The starting design is an antibody Fv modelled against the molybdopterin synthase sulfur carrier subunit from Chloroflexota. Its heavy chain sits over the target's C-terminal tail and a nearby helix, while its light chain covers an adjoining patch of strands and loops. All structures and outcomes here come from a structure prediction model rather than measurement, so real binding may differ.

Target: MEAMSLNVRFFALYRERAGVSDESYTVPGDITVSSLVDIIRVRHPNLAPPEVSIVVAVNGDYASAEMKLLNGDDIALIPPVSGGLN

Starting design: VH: EVQLVESGGGLVQPGRSLRLSCTASGFTFSDYAMSWVRQAPGKGLEWVAEIEIEELDFHTEYAESVKGRFTISRDDSKSIVYLQMNSLRTEDTALYYCTRNRLGDPSSPKEYDSAMEVWGKGTTVTVSS VL: DIQMTQSPSSVSASVGDRVTITCRASQSGFSVFNWYQQKPGKAPKLLIYAHDKLQSGVPSRFSGSGSGTDFTLTISSLQPEDFASYFCQQDYDDIYTFGGGTKVEME

A model of the two together, with the target as the first chain:
Amino acid sequence: MEAMSLNVRFFALYRERAGVSDESYTVPGDITVSSLVDIIRVRHPNLAPPEVSIVVAVNGDYASAEMKLLNGDDIALIPPVSGGLN
Amino acid sequence: EVQLVESGGGLVQPGRSLRLSCTASGFTFSDYAMSWVRQAPGKGLEWVAEIEIEELDFHTEYAESVKGRFTISRDDSKSIVYLQMNSLRTEDTALYYCTRNRLGDPSSPKEYDSAMEVWGKGTTVTVSS
Amino acid sequence: DIQMTQSPSSVSASVGDRVTITCRASQSGFSVFNWYQQKPGKAPKLLIYAHDKLQSGVPSRFSGSGSGTDFTLTISSLQPEDFASYFCQQDYDDIYTFGGGTKVEME
Repeated sequence: MEAMSLNVRFFALYRERAGVSDESYTVPGDITVSSLVDIIRVRHPNLAPPEVSIVVAVNGDYASAEMKLLNGDDIALIPPVSGGLN
Repeated sequence: EVQLVESGGGLVQPGRSLRLSCTASGFTFSDYAMSWVRQAPGKGLEWVAEIEIEELDFHTEYAESVKGRFTISRDDSKSIVYLQMNSLRTEDTALYYCTRNRLGDPSSPKEYDSAMEVWGKGTTVTVSS
Repeated sequence: DIQMTQSPSSVSASVGDRVTITCRASQSGFSVFNWYQQKPGKAPKLLIYAHDKLQSGVPSRFSGSGSGTDFTLTISSLQPEDFASYFCQQDYDDIYTFGGGTKVEME
């Protein structure tokens, strides 16, 4: 499977912690949301505590961990607000 | 009784600074994000700034119209949120409301939103030569 | 910058009328819409949050609906205390944008 390039947008607090508004990732063409999140956490170890689930939105909808990502997908990481922490 | 009481408004000249305070009572202040919303005389509502809780790094956001000039901050030990307003302009003339954001719901991603749930009575800022 | 178009800017109505107010946002996706009521000389009051959820203490004649960029506040049977101004608000990426407001006044 050919690698693909995904652009990931960081919302609000995740933008602050990542230090960028968006970032490109070269990933396997069959990557899932959960596997992408693992890669992102390696690059940004302070993005969220391990116990916090990172919410991912794909093409305007909240995505499951098992969802496979496609080239051109609109991907955003959405942090919790007060009261929304695990 | 939940209360938000704003103070520190007044008449100032363009280019000057003013600091607003909002004293909160009747709830656990440190659990809630807080915002400032303003309303110019006879006009609609304009959100100004938001500050999150310590667990969310006191993250702040600003309306573009005030970014670089206004600073929101909070002191959880005193249950006060502040708005430092520098380089004031005539278009900053408004009634400034302190608001408490609604708590999110971790069981529903749709409810990771914020809304201004509780409002103070406001404090008036007039910027005029 | 997110742009919010709220319409109408005013409406004349009678007690018992159905009133519909609409908002359109320039940015879709992960937006949340809230609605506020404001009476003259008073602070705004939250009516609807998260598109269609009724704030505690708000009468059931108020409802919110919509999807994407188009959202609607409906008052099913206008009451005397409902003559007020109404504001929509979008929350996108923790940036809040209010609509321009709708004044509901007695015919």

Binder residues carry H: for the heavy chain or L: for the light, and target residues have no prefix. Numbering runs sequentially along each chain, not by an antibody scheme.

In the tail, S82 hydrogen-bonds with H:A33, H:E52 and H:G104. From CDR-H2, H:L56 lies against L13, P80, V81 and L85, while H:D57 forms a salt bridge with R17 and H:H59 a hydrogen bond with E16. On the light side, L:F30, L:Y92 and L:D93 gather around F11. Each trial is compared with the parent sequence, meaning the best design up to that point.

Trial 1, H:D57G/L:Y92T, gives a far poorer predicted binder. In the parent sequence, H:D57 rests on L13 and pairs with R17, and L:Y92 in CDR-L3 touches F11 and hydrogen-bonds to R9. Glycine has no charge to offer, and threonine lacks tyrosine's reach. The model cannot place this variant reliably, so its contacts are unknown, and the loss cannot be assigned to either mutation.

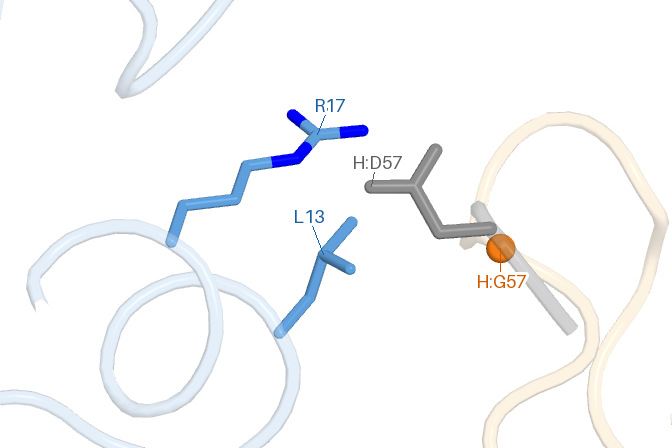
H:D57G is shown near L13 and R17, with the old side chain gray, the new one orange and the target's residues blue. These views use one predicted model apiece and draw its polar contacts as dashes; the text follows the consensus of the predictions, so the two can differ.

In trial 2, H:K110P/H:Y112V in CDR-H3 is predicted to improve binding greatly. The lysine only grazes Y62, whereas the proline settles against V55. At H:112, valine keeps the tyrosine's contact with V55 and trades P80 for I78. Compact nonpolar side chains plausibly suit this hydrophobic patch, and proline may also stiffen the loop, though this trial cannot divide the credit. Both mutations enter the parent sequence.

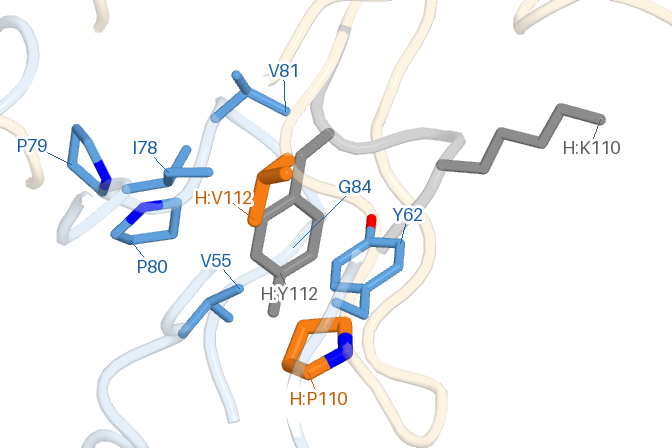
H:K110P/H:Y112V is shown with target residues including V55, Y62, I78 and P80.

Trial 3 restores the tyrosine with H:V112Y and is predicted to impair binding. The ring lies against Y62 instead of taking over valine's contacts with V55 and I78. Because H:P110 is unchanged, this isolates a preference for valine in the present loop, perhaps because it fits that aliphatic surface more closely. H:V112 stays.

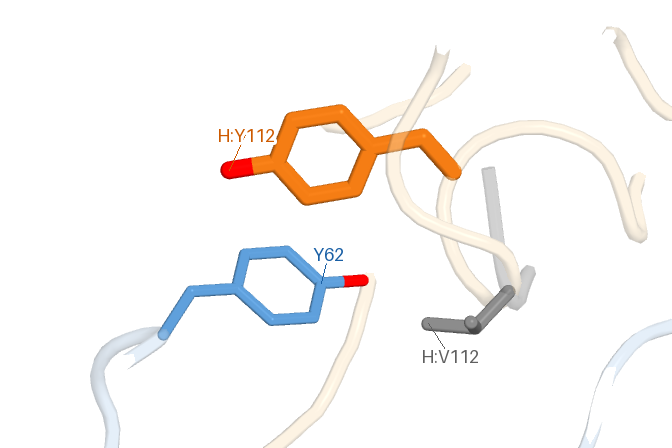
H:V112Y appears beside Y62, with the old binder laid onto the new pose.

With H:P106Y/H:P110T, trial 4 is much less likely to bind, by the model. H:Y106 keeps the proline's contact with G84, adds P80 and hydrogen-bonds to the V81 backbone, but H:T110 loses V55 and finds no stable partner. Elsewhere, H:L56 leaves L85, and L:F30 exchanges I78 for R9, D74 and A76. Removing both prolines may loosen CDR-H3, a cost that new contacts need not repay. Neither mutation is kept.

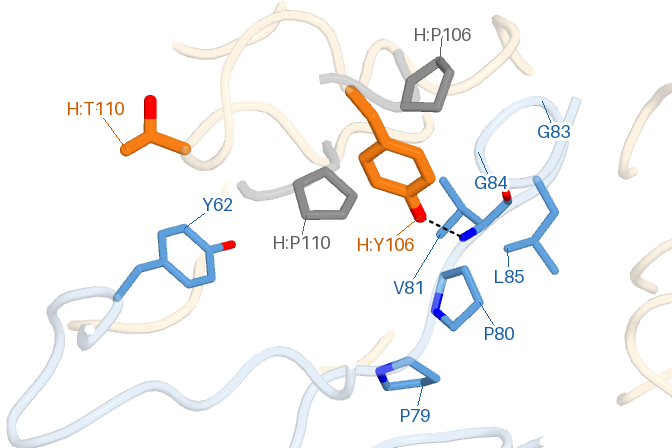
H:P106Y/H:P110T is shown with Y62 and tail residues including P80, V81 and G84.

Trial 5, L:D94G in CDR-L3, yields a better predicted binder. The aspartate sits against A12, which glycine only brushes, and the hydrogen bond from H:E52 to the S82 backbone also disappears. These contacts do not explain the gain. One possibility is that a carboxylate is unwelcome against a nonpolar alanine. L:G94 is carried forward.

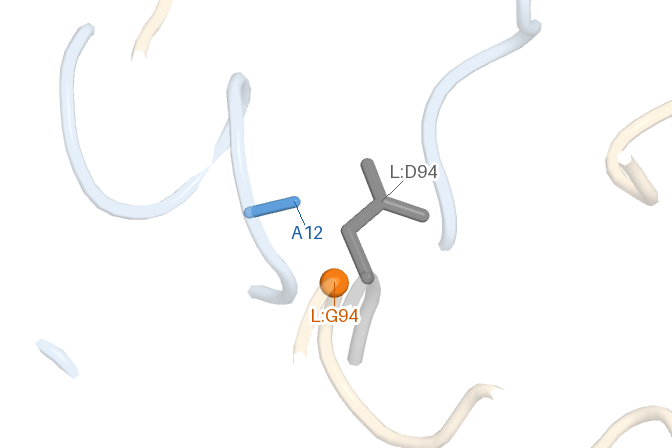
L:D94G is shown next to A12.

Trial 6 changes the neighboring positions with L:Y92D/L:D93G and is predicted to impair binding severely. L:D92 loses the hydrogen bond to R9 and hardly reaches F11. L:G93 gives up a salt bridge with R15, a hydrogen bond to the A12 backbone and close contact with F11. Farther away, H:P110 gains Y62 while H:V112 leaves V55 and I78. The missing polar bonds are a likely cause, and the parent sequence stands.

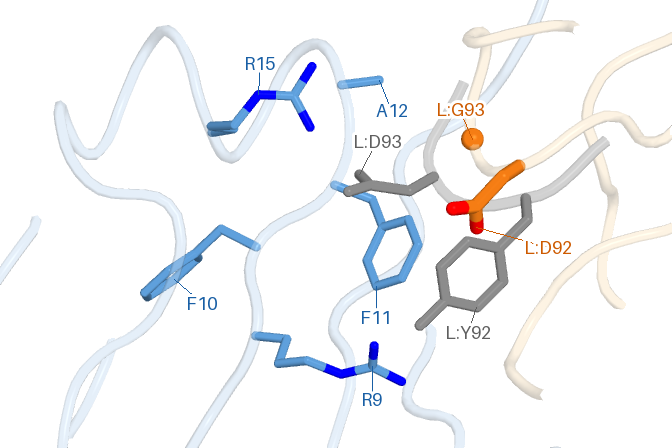
L:Y92D/L:D93G is shown with R9, F10, F11, A12 and R15.

L:Y92S alone, in trial 7, makes a far poorer predicted binder. Serine has a hydroxyl, but on a much shorter side chain: the bond to R9 is lost and little contact with F11 remains. H:V112 also comes away from V55, Y62 and I78. Replacing this tyrosine is thus costly even with L:D93 intact.

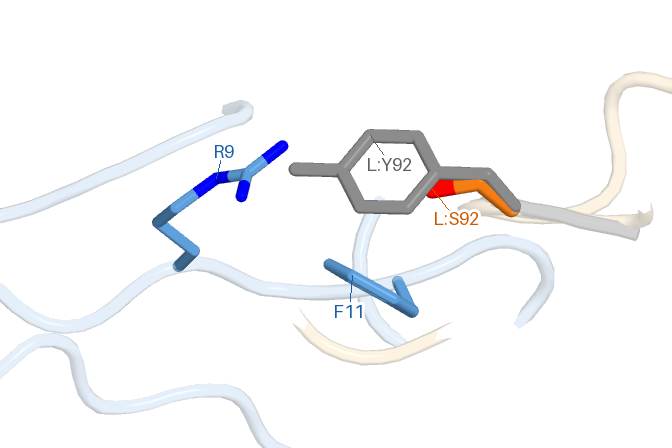
L:Y92S is shown with R9 and F11.

Trial 8 places L:Y92V at the same site, and the model again finds binding much less likely. Valine cannot hydrogen-bond to R9 through its side chain and only skims F11. H:E52 regains its bond to S82, while H:V112 loses V55. Together with serine, this suggests that neither a hydroxyl nor hydrophobicity suffices without tyrosine's long aromatic frame. L:Y92 remains.

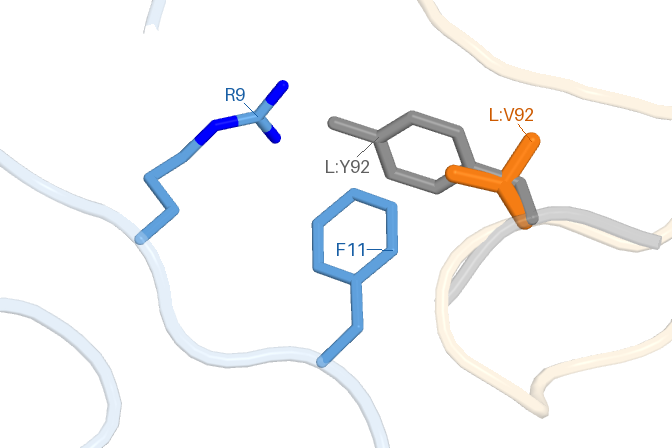
L:Y92V is shown beside R9 and F11.

In trial 9, H:L56P/H:D105N is a much poorer predicted binder. H:L56 normally bridges L13 on the helix and P80, V81 and L85 in the tail, whereas H:D105 in CDR-H3 only grazes G83 and G84. No dependable pose emerges for the variant. Proline could both shrink that hydrophobic bridge and distort CDR-H2, but its effect is not isolated. Both mutations are dropped.

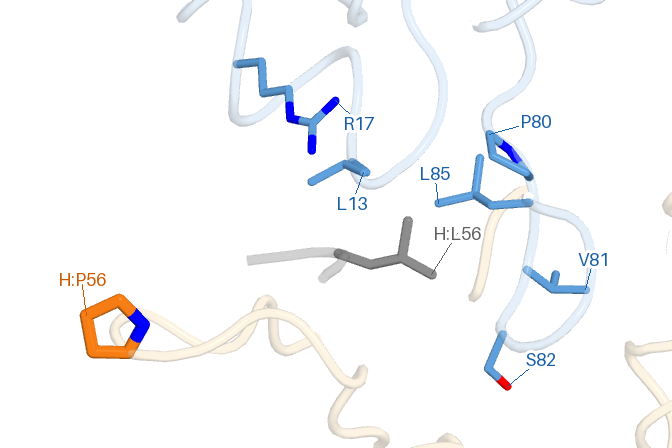
H:L56P is shown near L13, P80, V81 and L85, with the variant laid onto the earlier design's pose.

Trial 10, H:D57N/L:F30H, is predicted to impair binding sharply. Asparagine removes the charge that pairs with R17. In CDR-L1, histidine puts a more polar ring where phenylalanine lies against A57, G60, Y62 and I78. Either change could matter, and the modelled complex is too uncertain to show new contacts. The parent sequence is unchanged.

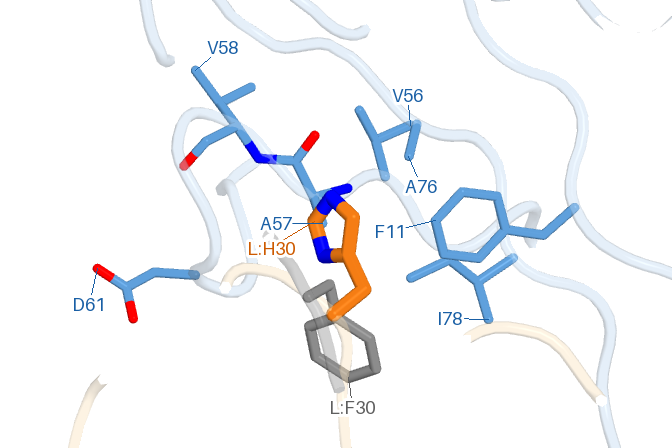
L:F30H is shown near F11, A57 and I78, with the variant superimposed on the earlier design's pose.

The pair H:S107Y/L:G29M leaves trial 11 far less likely to bind, by the model. H:S107 has only a glancing contact with G84, and tyrosine there makes no lasting one. L:G29 just reaches G60 and D74, while methionine presses against both and N59. H:E52 recovers its bond to S82, but H:V112 loses V55 and Y62. Added bulk at these edges may shift the fit, although the contacts give no clear explanation. The pair is set aside.

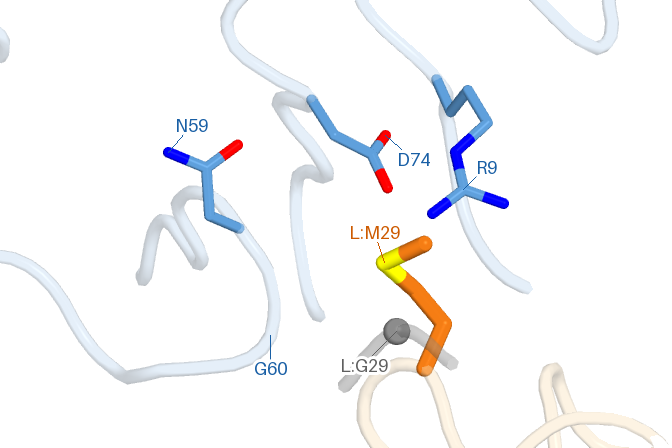
L:G29M is shown with R9, N59, G60 and D74.

Trial 12 introduces L:F30D, a far poorer predicted binder. A short, charged side chain replaces the ring that covers A57, G60, Y62 and I78, and the model no longer settles on a trustworthy pose. This largely nonpolar patch probably needs a hydrophobic partner, a reading that also fits the histidine variant. L:F30 is retained.

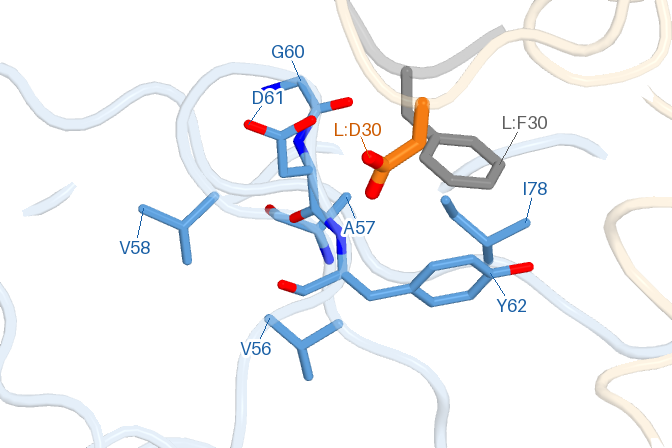
L:F30D is shown near A57, G60, Y62 and I78, with the variant laid onto the earlier design's pose.

In trial 13, H:G104Q in CDR-H3 is predicted to improve binding. Glutamine preserves glycine's backbone-to-backbone hydrogen bond with S82, adds a bond to the V81 backbone and lies along V81, G83 and G84. H:E52 now touches V81 and bonds to S82 again. H:V112 gives up packing against V55 and Y62 but bonds to Y62 through its backbone. A glycine-rich tail exposes its main chain, which plausibly suits glutamine's amide. H:Q104 joins the parent sequence.

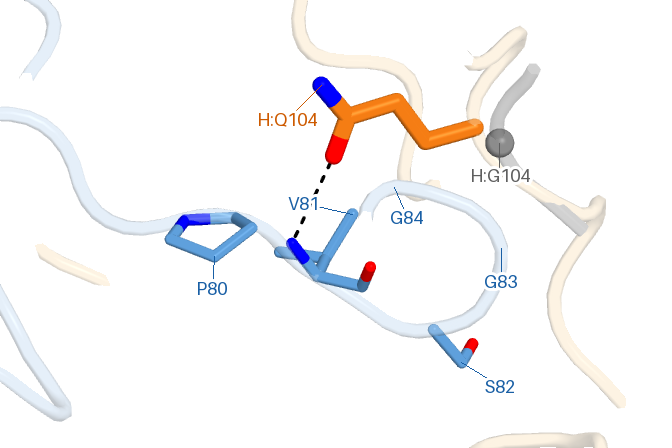
H:G104Q is shown along P80, V81, S82, G83 and G84.

Trial 14, H:R102T/H:Q104I, is much less likely to bind, by the model. Threonine loses the arginine's faint contact with S82. Isoleucine touches only G83, without the hydrogen bonds to V81 and S82. Contacts shift along the loop too: H:P109 meets Y62 and H:E111 meets V55 and I78, while H:P110 leaves V55 and H:V112 loses its bond to Y62. H:E52 also leaves V81. Lost hydrogen bonding to the tail may be responsible, but the arginine could also help shape the loop. Neither mutation is kept.

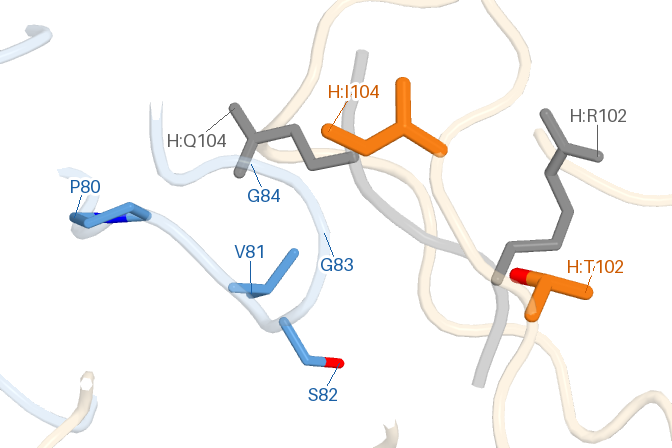
H:R102T/H:Q104I is shown with the tail from P80 to G84.

Trial 15 brings in L:Y92W/L:D93Y and is predicted to impair binding heavily. Both new rings contact F11, and L:Y93 reaches A76, but the bonds from these positions to R9, A12 and R15 vanish. H:E61 gains A12, while H:E52 leaves V81, and H:Q104 and H:V112 lose their bonds to V81 and Y62, respectively. Aromatic bulk apparently cannot replace the polar pairing here, so the parent sequence holds.

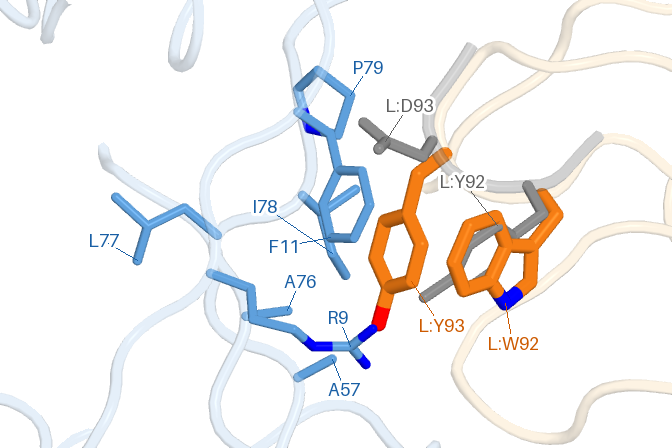
L:Y92W/L:D93Y is shown with target residues including R9, F11, A76 and I78.

The best design overall is that of trial 13. It differs from the start by H:G104Q/H:K110P/H:Y112V/L:D94G and is a far better predicted binder, with a confidently modelled interface.

Final design: VH: EVQLVESGGGLVQPGRSLRLSCTASGFTFSDYAMSWVRQAPGKGLEWVAEIEIEELDFHTEYAESVKGRFTISRDDSKSIVYLQMNSLRTEDTALYYCTRNRLQDPSSPPEVDSAMEVWGKGTTVTVSS VL: DIQMTQSPSSVSASVGDRVTITCRASQSGFSVFNWYQQKPGKAPKLLIYAHDKLQSGVPSRFSGSGSGTDFTLTISSLQPEDFASYFCQQDYDGIYTFGGGTKVEME

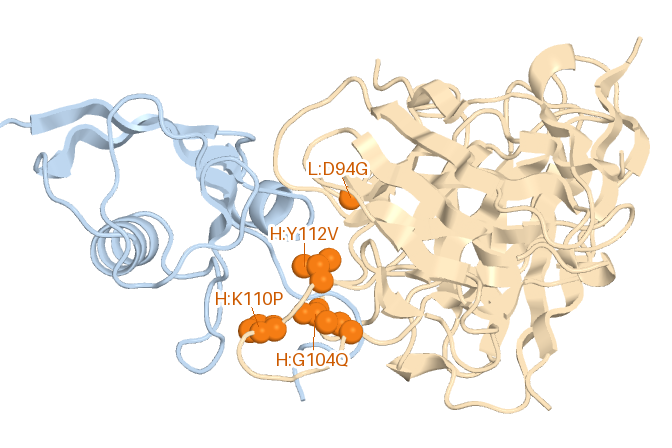
The whole final complex is shown with the target pale blue, the binder pale orange and the side chains that differ from the start as orange spheres.

The predictions favor a binder that hydrogen-bonds to the tail around V81 and S82, through glutamine at H:104 alongside H:A33 and H:E52. Against V55 and I78, they favor compact nonpolar residues: valine at H:112, accompanied by proline at H:110. Around F11, they favor a hydrophobic ring at L:30, a tyrosine that reaches R9 at L:92, and glycine over aspartate at L:94. The best design also keeps H:L56 between helix and tail, H:H59 against E16, and acidic residues at H:57, H:61 and L:93 facing R17 and R15, although none of these is varied alone.

The clearest things to avoid are a negative charge at L:30, a short side chain at L:92 and tyrosine at H:112. Paired mutations also caution against removing the salt bridges or the prolines at H:106 and H:110, and against assuming that a larger side chain helps because it touches more of the target.